# Mutations in a minibinder against a DUF465 domain-containing protein

The binder covered a largely helical surface of a DUF465 domain-containing protein from Hyphomicrobiales, where nonpolar side chains lay among acidic and basic ones. The binder itself had 63 residues, forming two helices joined by a loop. Every structure and binding outcome described here was predicted by computation rather than measured.

Target sequence: MNTMRPGGRAPPERPGNRAGGPCQAFEGTRVADQEQAELRLQLARLRQEHMDFDLAINAMESTGCDRLAVQRMKKKKLAIKDRLQDIEDQVIPDLTA

Starting binder sequence: SPDERLARSKRERLQIVKEIREILVENSSGLSGGVRAGIVARLNRVVANIERLIAAQEARIAQ

Each variant was made from, and compared with, the best design up to that point, called the current lead.

## R13E

The predicted interaction between the target and the R13E variant benefited greatly. In the binder's first helix, R13 had formed a salt bridge with target E49. The glutamate paired with target R45 instead and lay against target L46 and E49, despite sharing the latter's charge. Removing a positive charge near target R45 and R83 may have mattered more than the new salt bridge. The variant became the current lead.

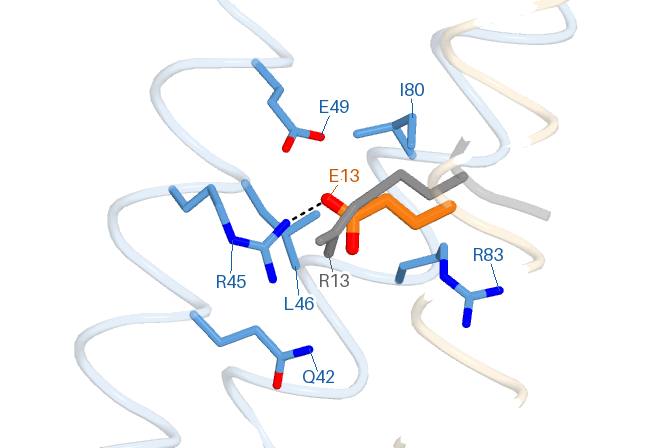
R13E is shown with the old side chain in gray, the new one in orange, and target residues including R45, L46, E49 and R83 in blue. Only one of the repeated predictions is pictured each time, with dashes for its possible hydrogen bonds; only those that persist from model to model count as bonds in the text.

## L6M

For the L6M variant, the interface was predicted to bind about as well as before. Binder L6, early in the first helix, had only grazed target Q42, and methionine made similarly marginal contact with target E38 and Q42. Neither nonpolar side chain appeared to contribute much in this pose, and leucine was kept.

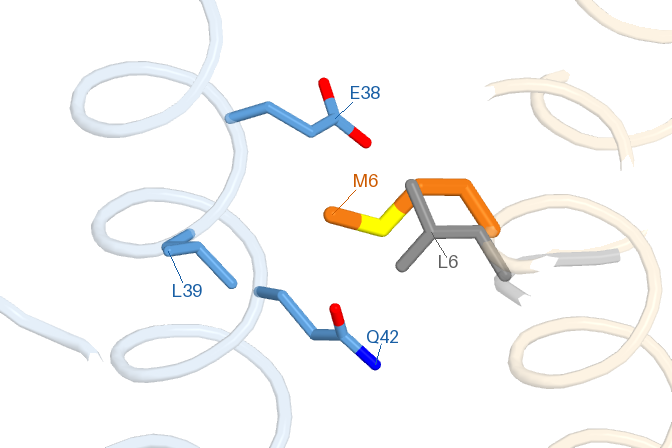
L6M is shown beside target E38, L39 and Q42.

## E13Y

With E13Y included, the binder was expected to track the current lead closely. Tyrosine gave up the salt bridge to target R45, kept contact with target L46, and reached target I80, R83, L84 and I87. Binder R5 and L6 gained contact with target Q90, while binder S9 lost its hydrogen bond to target R83. The new packing plausibly offset the lost polar interactions, and glutamate stayed.

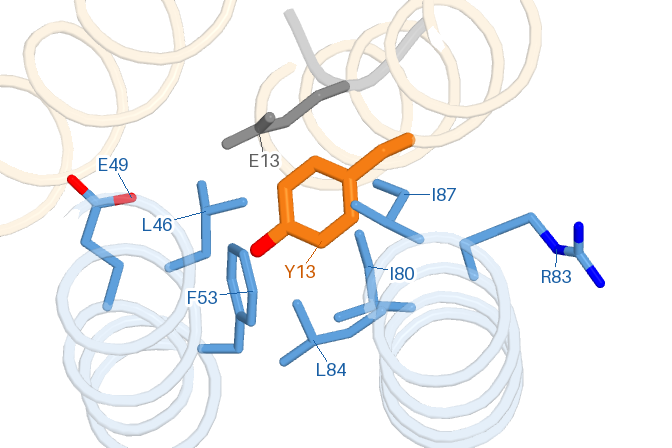
E13Y is shown among target residues including L46, I80, R83, L84 and I87.

## N27I+G30L

The computed effect of N27I+G30L on binding was strongly negative. Binder N27, at the end of the first helix, had rested against target A69, and G30 in the binder's loop had brushed target T63. The variant could not be placed reliably on the target, so its contacts offered no explanation. Losing a flexible loop glycine may have contributed, but the mutations were not separated. Both were dropped.

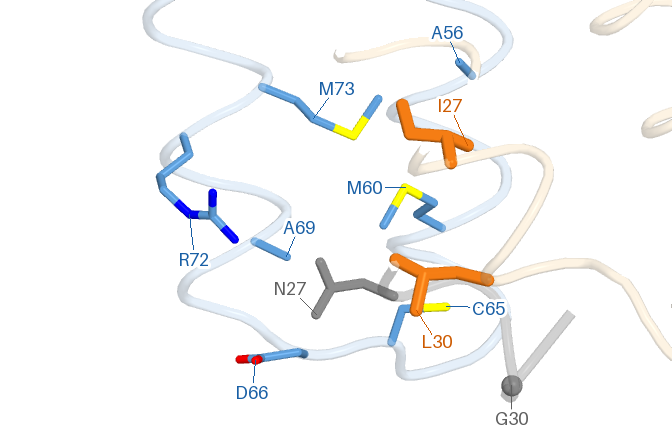
N27I+G30L is laid onto the earlier design's pose, near target M60, C65, D66 and A69.

## G30F

The modelled interaction between the target and the G30F variant suffered badly. Where glycine had hardly met target T63, phenylalanine made a backbone hydrogen bond to it and contacted target M60 and C65. However, binder L31 lost contact with target A59, and binder R42 with target L55. Glycine allows backbone shapes that other residues disfavor, so a bulky replacement may have distorted the loop. Glycine was retained.

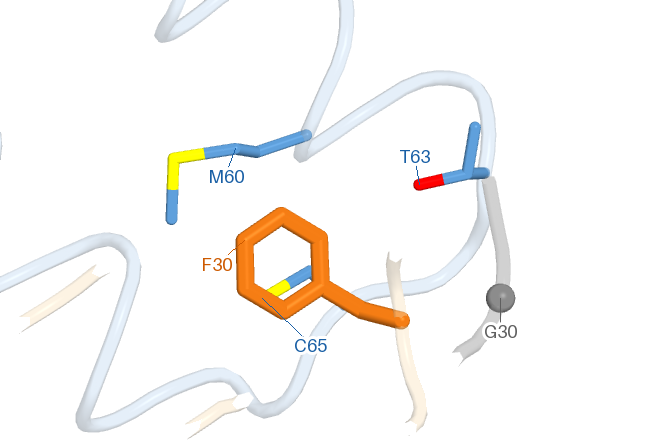
G30F is shown with target M60, T63 and C65.

## E13D+R42A

For the E13D+R42A variant, the interface was predicted to bind far worse. Binder E13 had paired with target R45, while binder R42, in the second helix, had paired with target D52 and touched target L55. No dependable pose emerged for the variant. Aspartate has a shorter reach than glutamate and alanine cannot form a salt bridge, so either mutation could have been responsible. Neither was kept.

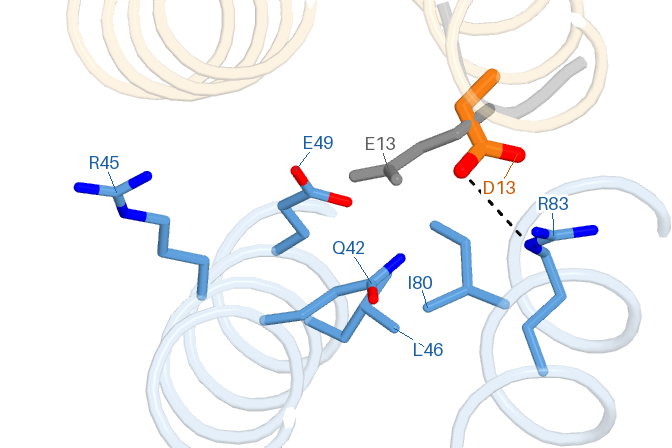
The E13D mutation is shown with target residues including R45, L46 and E49.

## I20D+N27G

With I20D+N27G included, the binder was expected to fall far short of the current lead. Binder I20, in the first helix, had lain against target F53 and K76. In a shifted pose, the aspartate paired with target R72 and contacted target A69 and M73, while binder position 27 exchanged contact with target A69 for a backbone hydrogen bond to target T63. Binder E12 also lost its salt bridge to target R83. A charge at a nonpolar contact and a helix-weakening glycine were both plausible causes, and the pair was discarded.

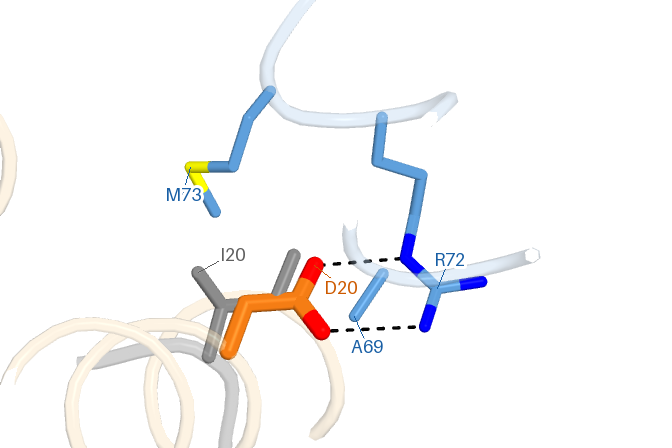
The I20D mutation is shown with target A69, R72 and M73, with the old binder laid onto the new pose.

## E13L

The predicted effect of E13L on binding was positive. The pose shifted, and binder position 13 traded its salt bridge with target R45 for a largely nonpolar patch formed by target L46, I80, R83, L84 and I87. Binder R5 gained a salt bridge to target D86, and binder L6 a backbone hydrogen bond to target Q90, although binder S9 lost its hydrogen bond to target R83 and binder V17 left target F53. Tyrosine had reached the same patch without a clear gain, suggesting that the smaller, wholly nonpolar leucine fitted it better. This variant became the current lead.

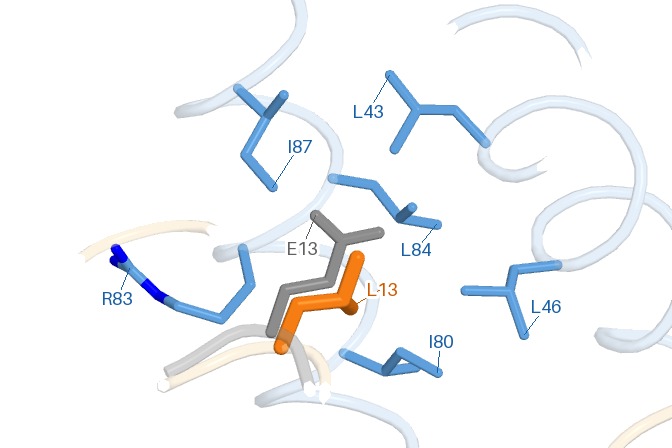
E13L is shown with target L46, I80, R83, L84 and I87, with the old binder laid onto the new pose.

## L13W+G30W

The computed interaction between the target and the L13W+G30W variant suffered severely. Binder L13 had occupied the patch around target L46 and I80, and binder G30 had skimmed target A59 and T63. The variant's placement was too uncertain to interpret. Tryptophan may have been too large at position 13, but the G30F result suggested that the loop mutation alone could have accounted for the loss. Neither was carried forward.

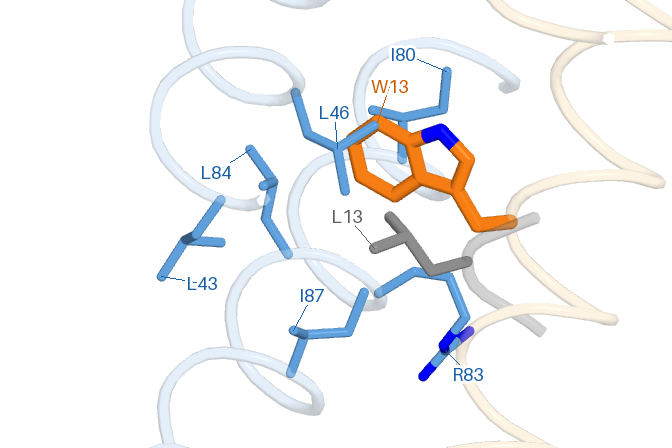
The L13W mutation is shown among target residues including L46, I80, L84 and I87.

## I20V

For the I20V variant, the interface was predicted to bind much as before. Valine preserved the isoleucine's contacts with target F53, M73 and K76, and binder V17 gained contact with target I80. The site apparently tolerated a slightly smaller branched, nonpolar side chain. The current lead kept isoleucine.

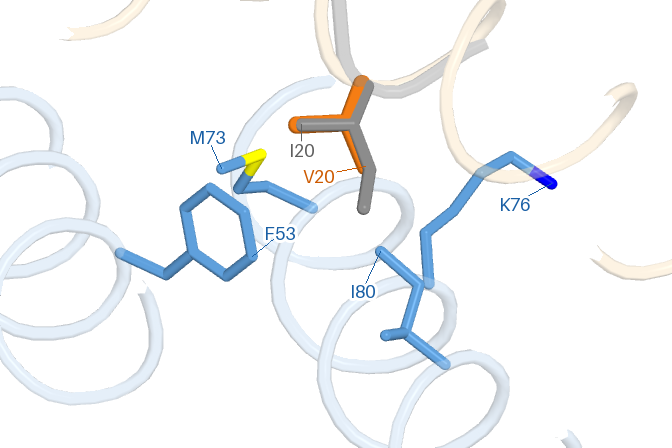
I20V is shown with target F53, M73, K76 and I80.

## L24M+S29G

With L24M+S29G included, the binder was expected to stay level with the current lead. Methionine in the first helix met target M73, as leucine had. In the loop, serine had lightly touched target M60 and T63, and glycine retained only the faint contact with T63. The interface changed little, and neither mutation was adopted.

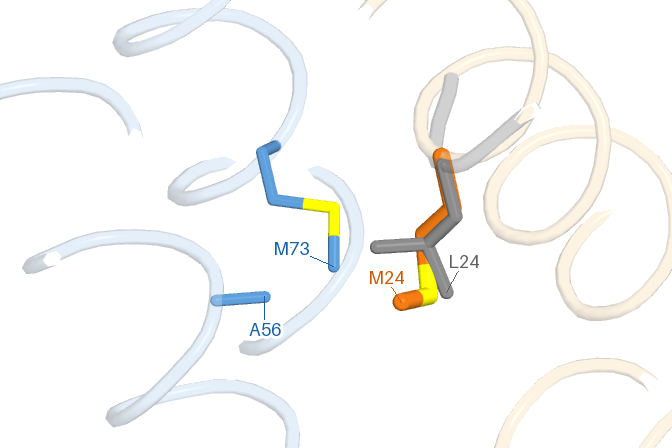
The L24M mutation is shown beside target A56 and M73.

## L13P

The modelled effect of L13P on binding was strongly negative. Leucine had engaged target L46, I80, R83, L84 and I87, whereas the proline variant found no reliable position on the target. Proline lacks the backbone amide hydrogen used in helical hydrogen bonding, so it probably disturbed the first helix as well as removing leucine's packing. Leucine stayed.

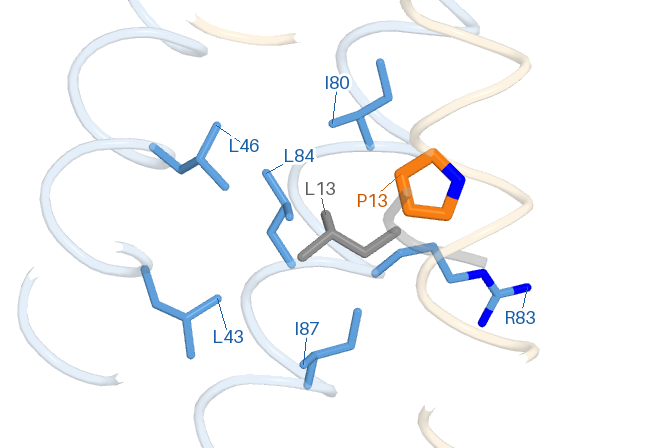
L13P is shown with target residues including L46, I80, L84 and I87.

## E19S

The predicted interaction between the target and the E19S variant was essentially unaffected. Binder E19, in the first helix, had both lain against target K76 and formed a salt bridge with it. Serine kept the contact without the charge pairing, which suggested that this bridge added little, perhaps because water competes for such charges. Glutamate was retained.

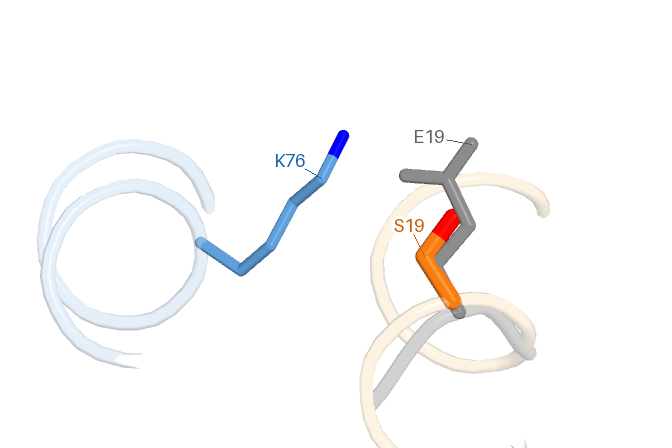
E19S is shown next to target K76.

## N27R+I50L

For the N27R+I50L variant, the interface was predicted to bind better. In the current lead, binder N27 had contacted target M60 and C65. The longer, positively charged arginine formed a salt bridge with D66 in a target loop and rested against target A69, while binder S28 took up contact with target M60. In the binder's second helix, position 50 met target Q42 with either side chain. The new salt bridge was a plausible cause, but no variant isolated either mutation. Both were carried forward.

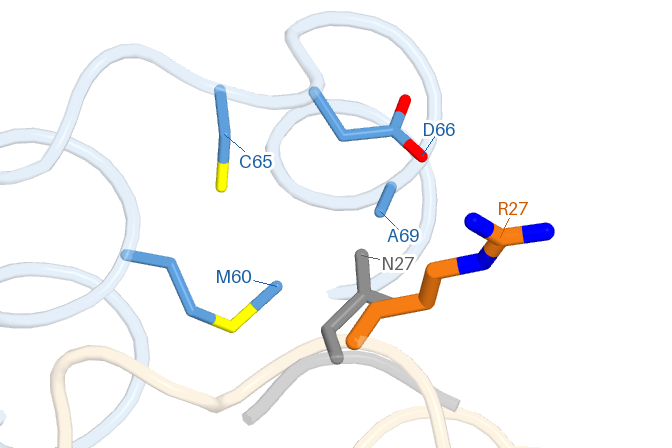
The N27R mutation is shown with target M60, C65, D66 and A69.

## K10Q

With K10Q included, the binder was expected to roughly match the current lead. Lysine and glutamine at this first-helix position both lay against target L39, so the contact seemed not to need a positive charge. Lysine was kept.

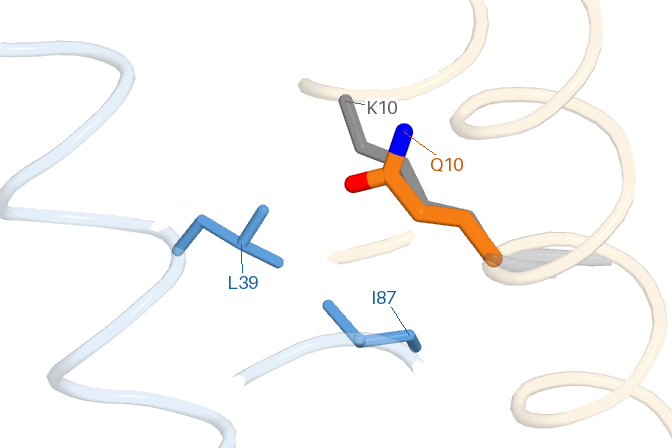
K10Q is shown with target L39 and I87.

## R60H

The computed effect of R60H on binding was about neutral. Binder R60, near the end of the second helix, had formed a salt bridge with target E35, which the shorter, mostly uncharged histidine scarcely reached. This peripheral pairing appeared dispensable, and the current lead was left unchanged.

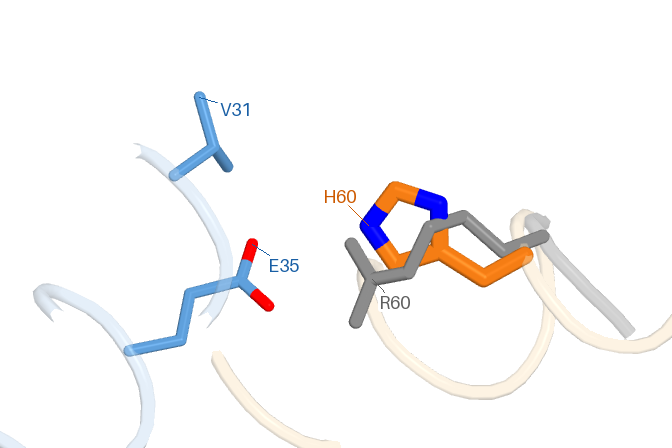
R60H is shown near target V31 and E35.

## The final design

The best design overall carried R13L+N27R+I50L relative to the start and was predicted to bind far better, with a confidently modelled interface.

Final binder sequence: SPDERLARSKRELLQIVKEIREILVERSSGLSGGVRAGIVARLNRVVANLERLIAAQEARIAQ

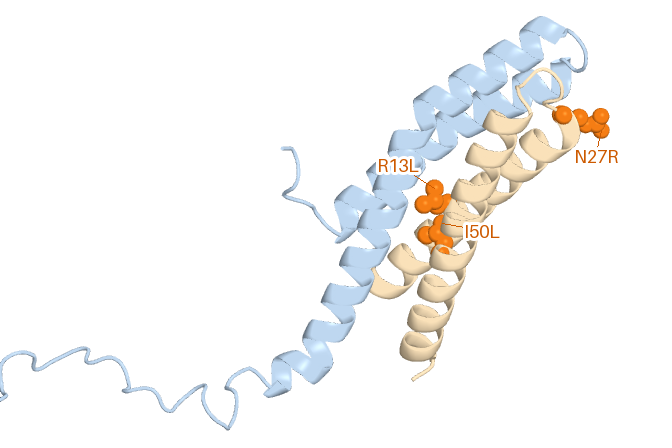
The whole final complex is shown with the target in pale blue, the binder in pale orange, and the R13L+N27R+I50L side chains as orange spheres.

## What this target wants from a binder

The predictions favored a medium-sized nonpolar side chain at binder position 13, facing target L46, I80, R83, L84 and I87. Leucine ranked above glutamate and tyrosine, with arginine well behind. Binder I16, I20, I23 and L43 extended the nonpolar face across target I80, K76, M73 and F53, and valine served about as well at position 20.

Around this core, the predictions favored binder R27, paired with target D66, in combination with binder L50 against target Q42. The final model also paired binder R5 with target D86, binder E12 with target R83, and binder R42 with target E49 and D52, although none of these residues was mutated alone. The charges at binder positions 10, 19 and 60 could each be removed at little predicted cost.

The predictions argued against proline at binder position 13 and bulky replacements for the binder's loop glycine at position 30, even when contacts were added. Aspartate at binder position 13 or 20, tryptophan at 13, isoleucine or glycine at 27, and alanine at 42 appeared only in poorly ranked pairs, so the case against each was less certain.